The surface covered by this nanobody lay on a helix-turn-helix domain-containing protein from Dyadobacter. It ran from a helical face, with nonpolar side chains set among charged ones, to a short strand and the start of the helix beyond it.

Target sequence: MFEIIRIKRLRENLNLSETQFAKKIGVSQATYNRLEKGSGNFTADAISQIVAIFEVSPYWLLLGEGGEEPVFLKQSNTNDQITITKDEFIELQRKALRQEDRIRELEREVEELKKN

Starting nanobody: QVQLVESGGGLVQAGDSLRLSCAASGLTFSDYIMGWFRQAPGREREFVASISPSGGFAYGTDSVKGRFAISRDNAKNTMYLQMNSLKPEDTAVYYCAADDGGGIIWYWDYWGQGTQVTVSS

Predicted structure:
């Protein structure tokens, strides 16, 4: 999951250990370590908690909008509140998964072309 | 000692508006995620909306989108729920809750006593 890379980057940006980060988001250390290593997926509830606690953009977290470094909501120029429904958040997560699948397909196609 | 006290509930007619308040004391309010839950008679308590510590991100159920707006005033240690276009289905006891993110994802540290909202047809 590509959000795993950004979740790890967020944790590193905040200078938090895996244990400290897991505690903040209400996930056991063992579960968090497994998820950060790519064994399993963060639930929508876990991702929403990360957004709520650390106030990162869900678009950055799930889609990478804004680049490699975390985008924090409280630094908005407009001071506008970002409001999202549970269904909208789930659809954003599904979009991120589809993008990941498409990227993996393209990576395989590139690898096949290089063999020729 | 942490206290969360809801107010602003009452009896209204369908289509009316109400604003609920949750006054918080005994905590550093700006460090907490705040949320509203509701429980109708004979039903399980359900999540309504939550708001990030700074107020920059709000998250809510589809059933209240466009009708309810959550907000907070960190200078007054108060969270609000503006409820517009009320329906009989919104009849419930409304609870405010606070969480600092140190618990289980849907486990909230502190709860208010609730305020009754009754919407008549």
């Amino acid at each position: 999951m590509f959000e795993i890379i950004r979740i790890k980057r967020l944790r590193e940006n905040l200078n938090l250990s895996e244990t400290q980060f897991a505690k903040k988001i209400g996930v056991s250390q063992a579960t968090y370590n497994r998820l950060e290593k790519g064994s399993g997926n963060f639930t929508a509830d876990a991702i929403s908690q990360i957004v709520a606690i650390f106030e990162v953009s869900p678009y950055w977290l799930l889609l990478g909008e804004g680049g490699e470094e975390p985008v924090f909501l409280k630094q908005s120029n407009t001071n506008d509140q970002i409001t999202i429904t549970k269904d909208e958040f789930i659809e954003l997560q599904r979009k991120a998964l589809r993008q990941e699948d498409r990227i993996r397909e393209l990576e395989r196609e590139v690898e096949e072309l290089k063999k020729n | 000692q942490v206290q969360l006290v809801e107010s602003g509930g009452g009896l209204v007619q369908a289509g009316d508006s109400l604003r609920l308040s949750c006054a918080a004391s005994g905590l550093t309010f700006s460090d907490y995620i705040m949320g509203w839950f509701r429980q109708a008679p004979g039903r399980e308590r359900e999540f309504v909306a939550s708001i990030s510590p700074s107020g920059g991100f709000a998250y809510g159920t589809d059933s209240v989108k466009g009708r309810f707006a959550i907000s907070r005033d960190n200078a007054k240690n108060t969270m609000y729920l503006q409820m517009n276009s009320l329906k009989p289905e919104d009849t419930a006891v409304y609870y405010c809750a606070a969480d600092d993110g140190g618990g289980i994802i849907w486990y909230w540290d502190y709860w208010g006593q609730g305020t009754q909202v009754t919407v008549s047809s």

Residues are numbered sequentially along each chain, not by an antibody scheme. Nothing was measured experimentally, so all structures and binding effects are computational predictions.

At the outset, the binder's CDR2 lay along target strand residues I82 to I84, paired backbone to backbone, and also met target E55. Nearby framework residues reached target T85 to E88, while CDR3 touched target D45. A script chose the mutations, and each round was compared with the baseline, the best design up to that point.

Round 1 made G56I in CDR2, and the binder was predicted to outperform the starting design. Glycine had offered only a backbone hydrogen bond to target I82. Isoleucine kept it and added packing against target E55 and L73, probably covering nonpolar surface that glycine left bare. G56I entered the baseline.

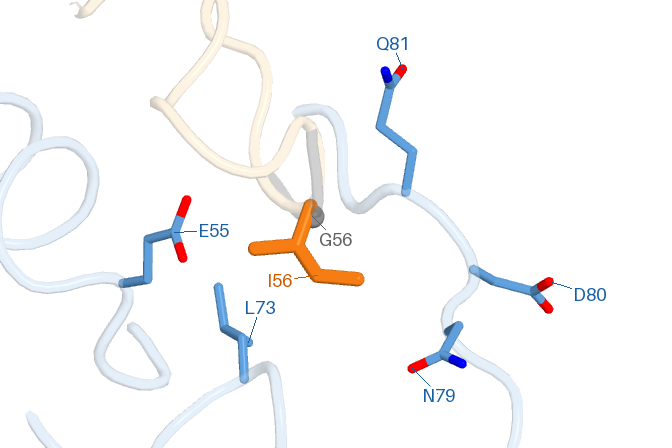
G56I near target E55, L73 and Q81, with the old side chain gray, the new one orange and target residues blue. In every panel, a dashed line is a polar contact in that particular model; the text follows the consensus of the predictions, so the two can differ.

Round 2 tried the neighboring G55N, and the modelled interface was plausibly far less stable. Binder G55 had made a backbone hydrogen bond to target Q81, but the variant could not be placed reliably on the target. The loop may need a backbone shape that comes easily to glycine.

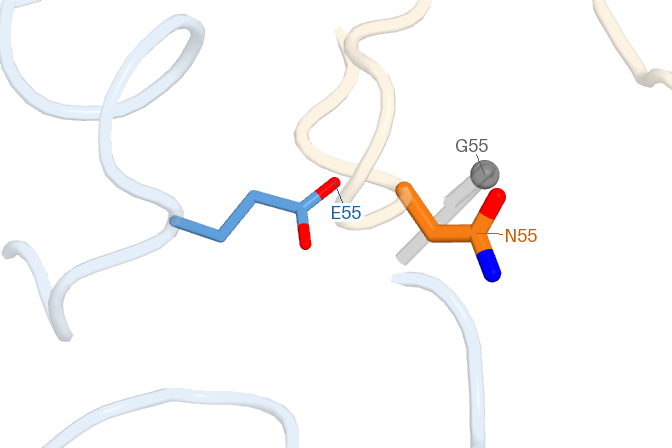
G55N near target E55, overlaid on the earlier pose.

After Y59N in round 3, predicted affinity turned out much lower. This CDR2 tyrosine had hydrogen-bonded to target D45 and packed against S48, T85, K86 and F89. No dependable pose emerged with asparagine, which is probably too short and polar to replace a ring bridging those parts of the target.

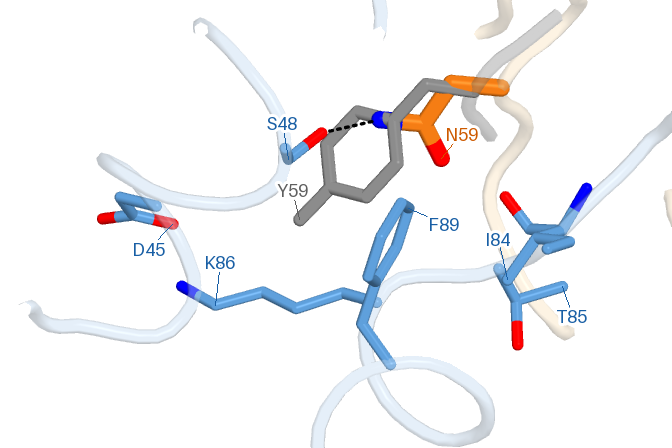
Y59N beside target D45, S48, K86 and F89.

In round 4, the binder bearing S54G fell far below the baseline in the predictions. Binder S54, in CDR2, had hydrogen-bonded to target E55 through both backbone and side chain. Without it the binding mode became uncertain, suggesting that the hydroxyl was an important partner for the carboxylate.

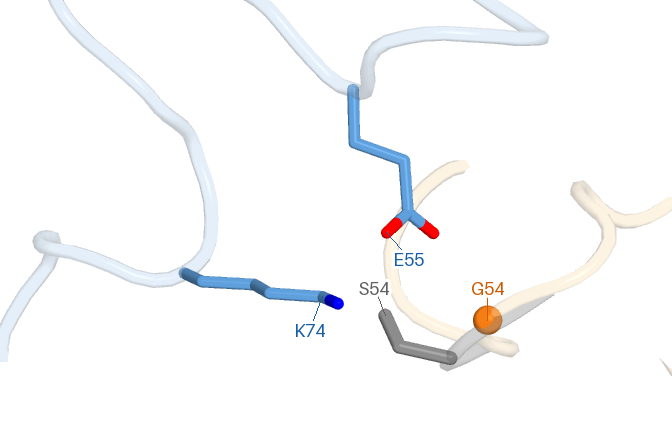
S54G beside target E55 and K74.

Round 5 brought I33V in CDR1, leaving the modelled interface plausibly about as stable as before. Valine rested on target A52 and I53 just as isoleucine had, so the extra carbon seemed dispensable. Some packing appeared elsewhere without a net benefit, and the baseline kept I33.

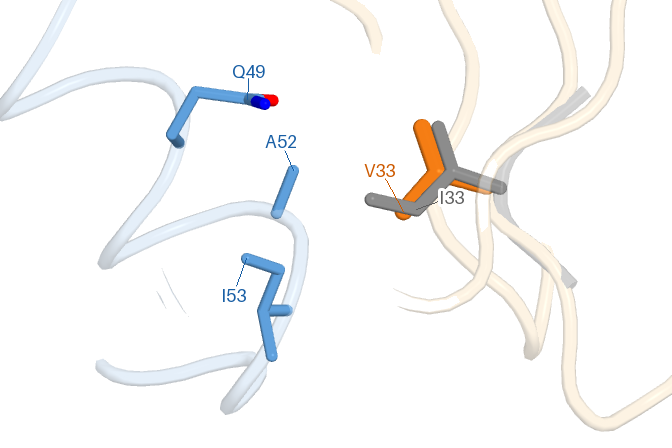
I33V beside target Q49, A52 and I53.

Following I56N/A58T/G102N in round 6, computed affinity dropped sharply, and no pose was convincing. Binder I56 and A58 had both paired with the target strand and packed around it, whereas G102 in CDR3 only grazed target K23, K24 and G26. Polar replacements along the strand may have hurt, but the blame could not be divided.

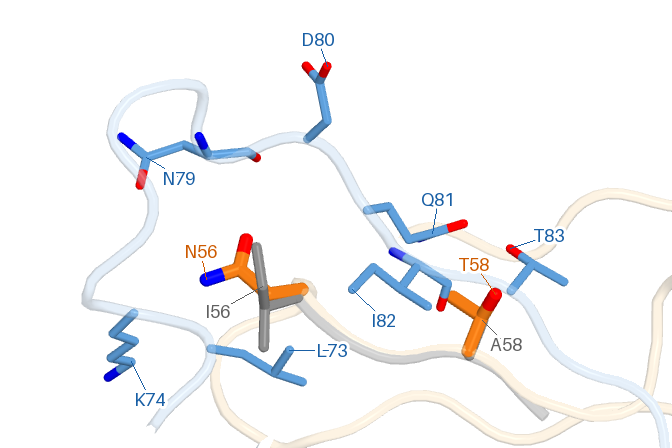
I56N and A58T near target L73, I82 and T83, overlaid on the earlier pose.

Round 7 introduced G101Q in CDR3, and this binder was predicted to beat the baseline. Glycine had only brushed the target, while glutamine was long enough to pack on target I53. Binder I105 also traded its contact with target D45 for packing on G26 and A46 and a backbone hydrogen bond to G26, so loop rearrangement may have contributed. G101Q was carried forward.

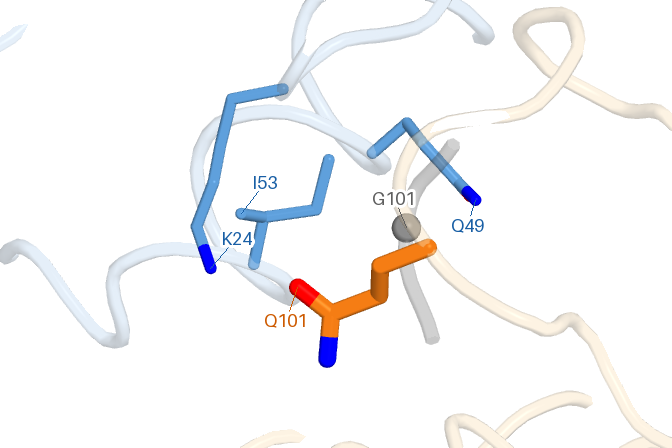
G101Q beside target K24, Q49 and I53.

With S52R in round 8, the computed interface was plausibly much less stable. This CDR2 serine had sat against target A52 and hydrogen-bonded to target E55. Arginine might seem a natural partner for glutamate, but the variant found no credible placement, probably because the space suited only a small side chain.

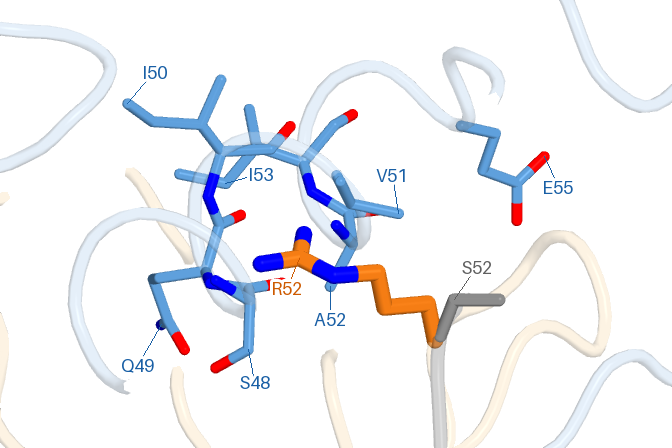
S52R near target A52, I53 and E55, overlaid on the earlier pose.

Round 9 made I104G in CDR3, and predicted affinity turned out higher. Isoleucine had scarcely reached target G26, glycine was similarly peripheral, and binder I105 lost its packing on G26. The contacts did not explain the gain, though glycine may have eased the loop's conformation. I104G joined the baseline.

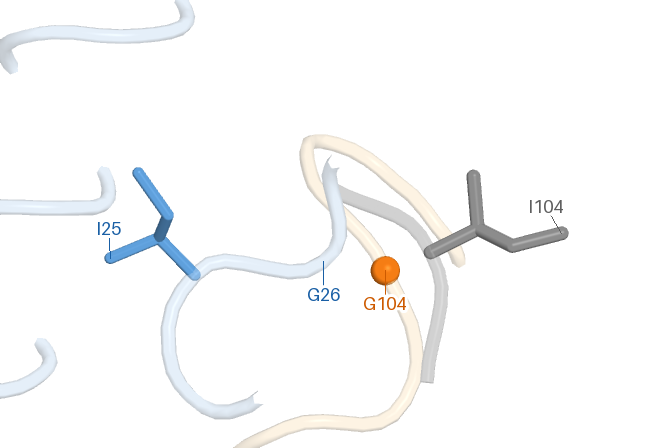
I104G beside target I25 and G26.

Round 10 combined I51V/Q101G/G102T, and the resulting binder outperformed the baseline in the predictions. The restored G101 made a backbone hydrogen bond to target G26, replacing a glutamine that by then only skimmed K24 and I53. Binder V51 in CDR2 stayed marginal near target Q81, as did T102 near target K23 and K24. The new bond may have helped, but no mutation was tested alone, and all three were kept.

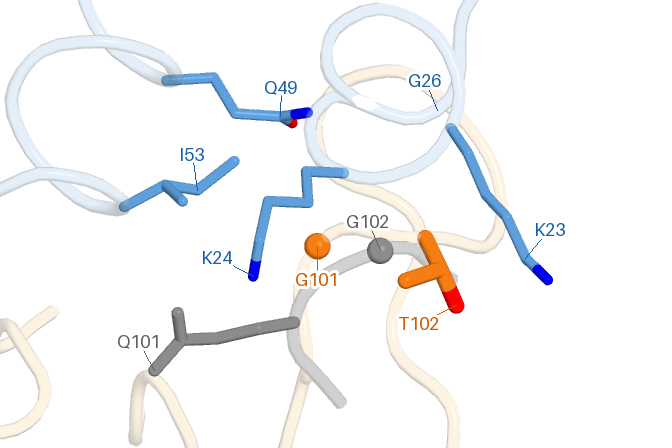
Q101G and G102T beside target K23, K24 and G26.

After V51I/P53S/I105L in round 11, the modelled interface was plausibly far weaker, with no trustworthy pose. Binder P53 had packed on target E55, I105 had packed on target V27, D45 and A46, and V51 had made little contact. Losing proline's rigidity or reshaping residue 105 could each have mattered, but this round could not separate them.

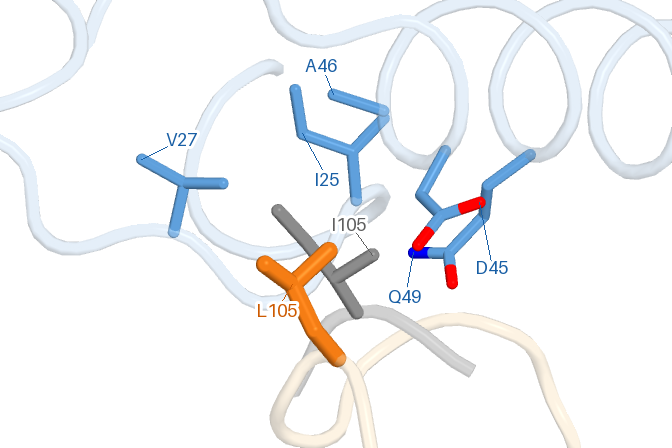
I105L near target V27, D45 and A46, overlaid on the earlier pose.

Round 12 applied the reversion I56G, and predicted affinity fell steeply. In this baseline, isoleucine lay against target E55, L73, K74 and N79. Glycine gave up that side chain and left the pose in doubt, supporting the inference from round 1 that nonpolar bulk here was useful.

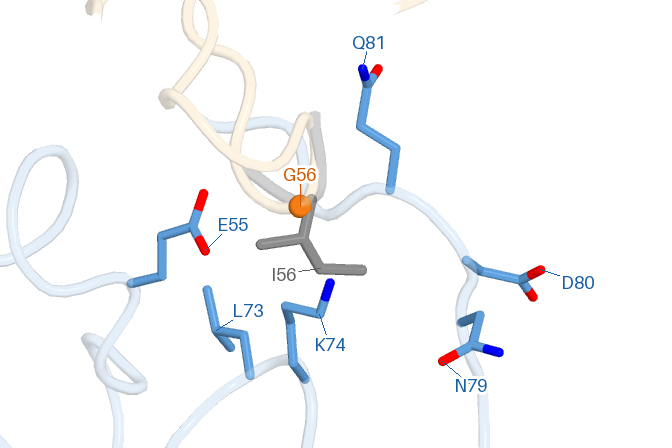
I56G near target E55, L73, K74 and N79, overlaid on the earlier pose.

In round 13, the binder carrying F57W was predicted to do far worse than the baseline. This CDR2 phenylalanine had occupied a hydrophobic pocket formed by target V51, A52, L73, I82 and I84. Tryptophan kept those contacts and also reached target P58 and F89. Touching more residues did not help, perhaps because the larger ring strained the fit.

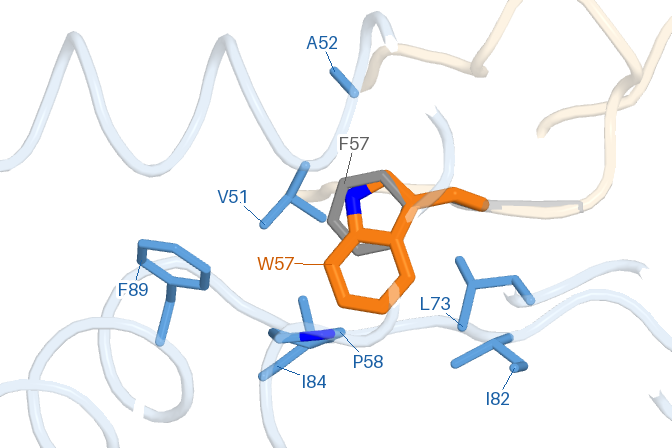
F57W among target V51, L73, I82, I84 and F89.

Round 14 tested S54A, and the computed interface was plausibly much less stable, without a reliable placement. Alanine is close to serine in size but has no hydroxyl to offer target E55. Together with S54G, this pointed to the lost hydrogen bond more than to glycine's flexibility.

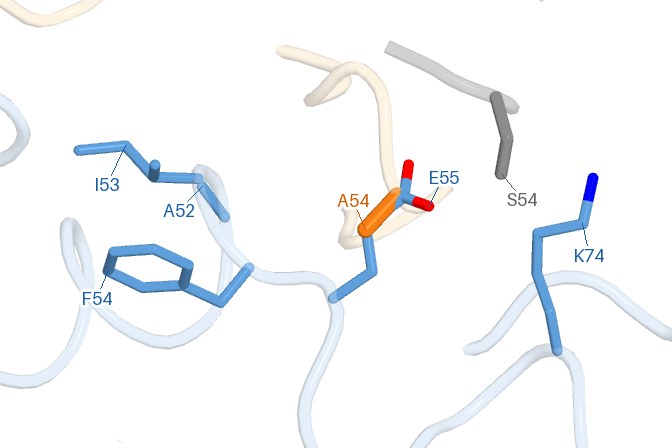
S54A near target E55 and K74, overlaid on the earlier pose.

Following I105F in round 15, predicted affinity was far lower. Isoleucine had nestled against target V27, D45 and A46, whereas phenylalanine only glanced off D45. Binder Y59, D62 and W106 also lost contacts with target F89, D87 and D45, respectively. A ring that fitted poorly may thus have disturbed the wider interface.

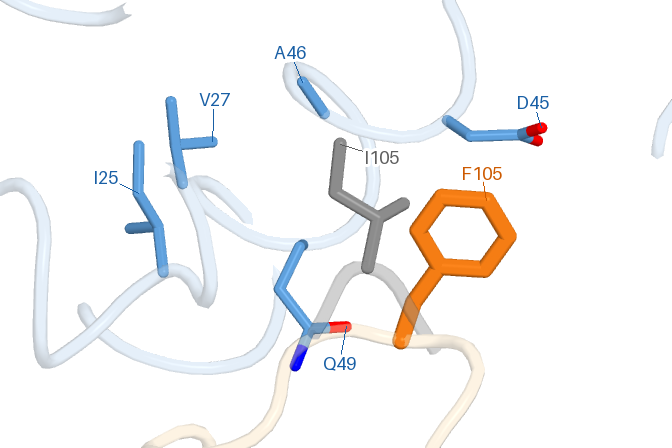
I105F beside target V27, D45 and A46.

Round 16 made P53L/F57Y/G104K, and the binder trailed the baseline by a wide margin in the predictions. Binder L53 replaced proline's packing on target E55 with a backbone hydrogen bond, and K104 remained peripheral. Binder Y57 lost target I82 and reached F89. A hydroxyl in that hydrophobic pocket could be costly, although its effect was not isolated.

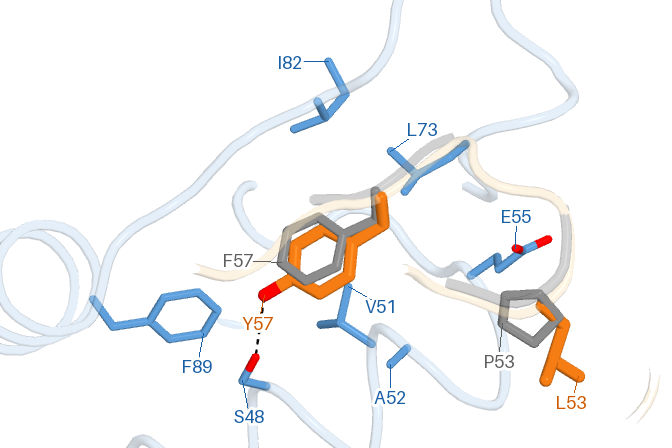
F57Y and P53L beside target V51, E55, L73 and I82.

With I105L alone in round 17, the modelled interface was plausibly far less stable. Leucine kept target D45 and A46 but exchanged V27 for Q49, and a new hydrogen bond from binder Y59 to target D45 did not compensate. Both leucine and phenylalanine missed V27, suggesting that isoleucine's branching shape mattered. This mutation may also have accounted for much of the loss in round 11.

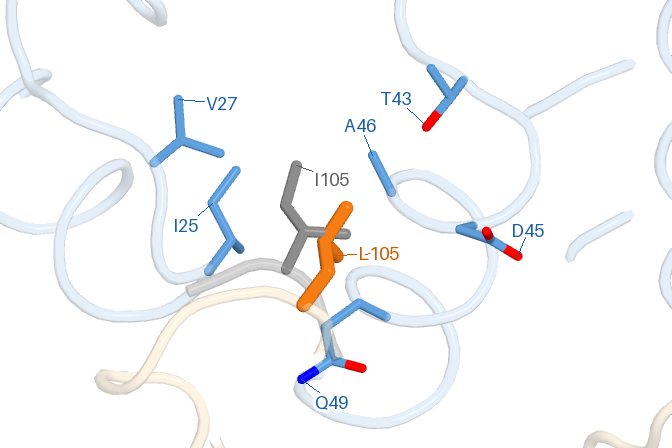
I105L beside target V27, D45, A46 and Q49.

After I56G/T102G/G104I in round 18, computed affinity turned out much lower. Binder G56 kept its backbone bond to target I82 but lost the side-chain packing. Binder positions 102 and 104 stayed at the fringe, yet G101 lost its bond to target G26 and I105 lost target V27. I56G had already been damaging alone, so the share of the CDR3 mutations was unclear.

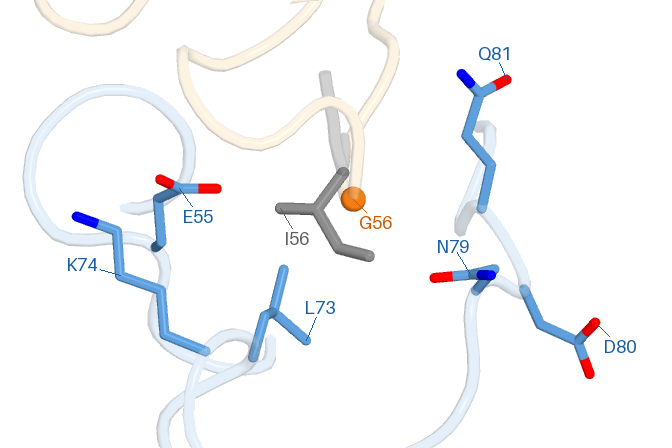
I56G beside target E55, L73, K74 and N79.

In round 19, the binder with S54W was predicted to underperform the baseline greatly, and its position on the target was unresolved. Tryptophan may have crowded the site, but like glycine and alanine it also lacked the hydroxyl that bonded to target E55, the simplest explanation for all three results.

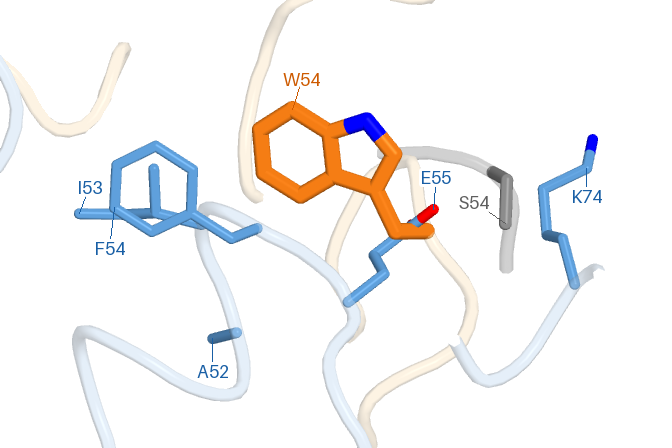
S54W near target E55 and K74, overlaid on the earlier pose.

The best design was therefore the one from round 10, carrying I51V/G56I/G102T/I104G relative to the start. It was predicted to be far better than the starting nanobody, and its interface was modelled with confidence.

Final nanobody: QVQLVESGGGLVQAGDSLRLSCAASGLTFSDYIMGWFRQAPGREREFVASVSPSGIFAYGTDSVKGRFAISRDNAKNTMYLQMNSLKPEDTAVYYCAADDGTGGIWYWDYWGQGTQVTVSS

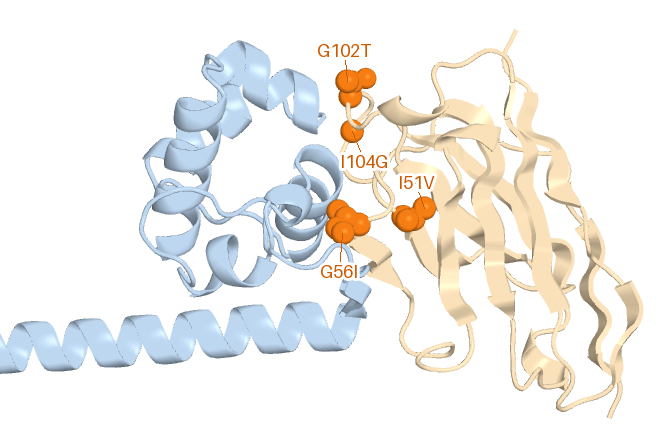
The whole final complex, with the target pale blue, the binder pale orange and side chains that differ from the start as orange spheres.

Against this target, the predictions favored a CDR2 paired with target strand residues I82 to I84 and flanked by closely fitted side chains. They favored binder I56 against target L73, F57 in the hydrophobic pocket, and Y59 spanning target S48 to F89. Around target E55 they favored small residues, with serine at binder positions 52 and 54 for hydrogen bonding and glycine at 55.

In CDR3, they favored I105 against target V27 and A46, with glycine at 104 and, in the final loop, G101 bonded to target G26. Binder W106 on target D45, S48, Q49 and A52, and the salt bridge from binder K65 to target E88, also supported the modelled interface but were never varied.

The predictions argued against removing the hydroxyl at binder position 54, stripping the side chain from 56, shrinking 59 to asparagine, or adding bulk at 52, 55 or 57. Even a similar hydrophobic residue was a poor substitute at 105, so shape appeared to count as much as chemical class.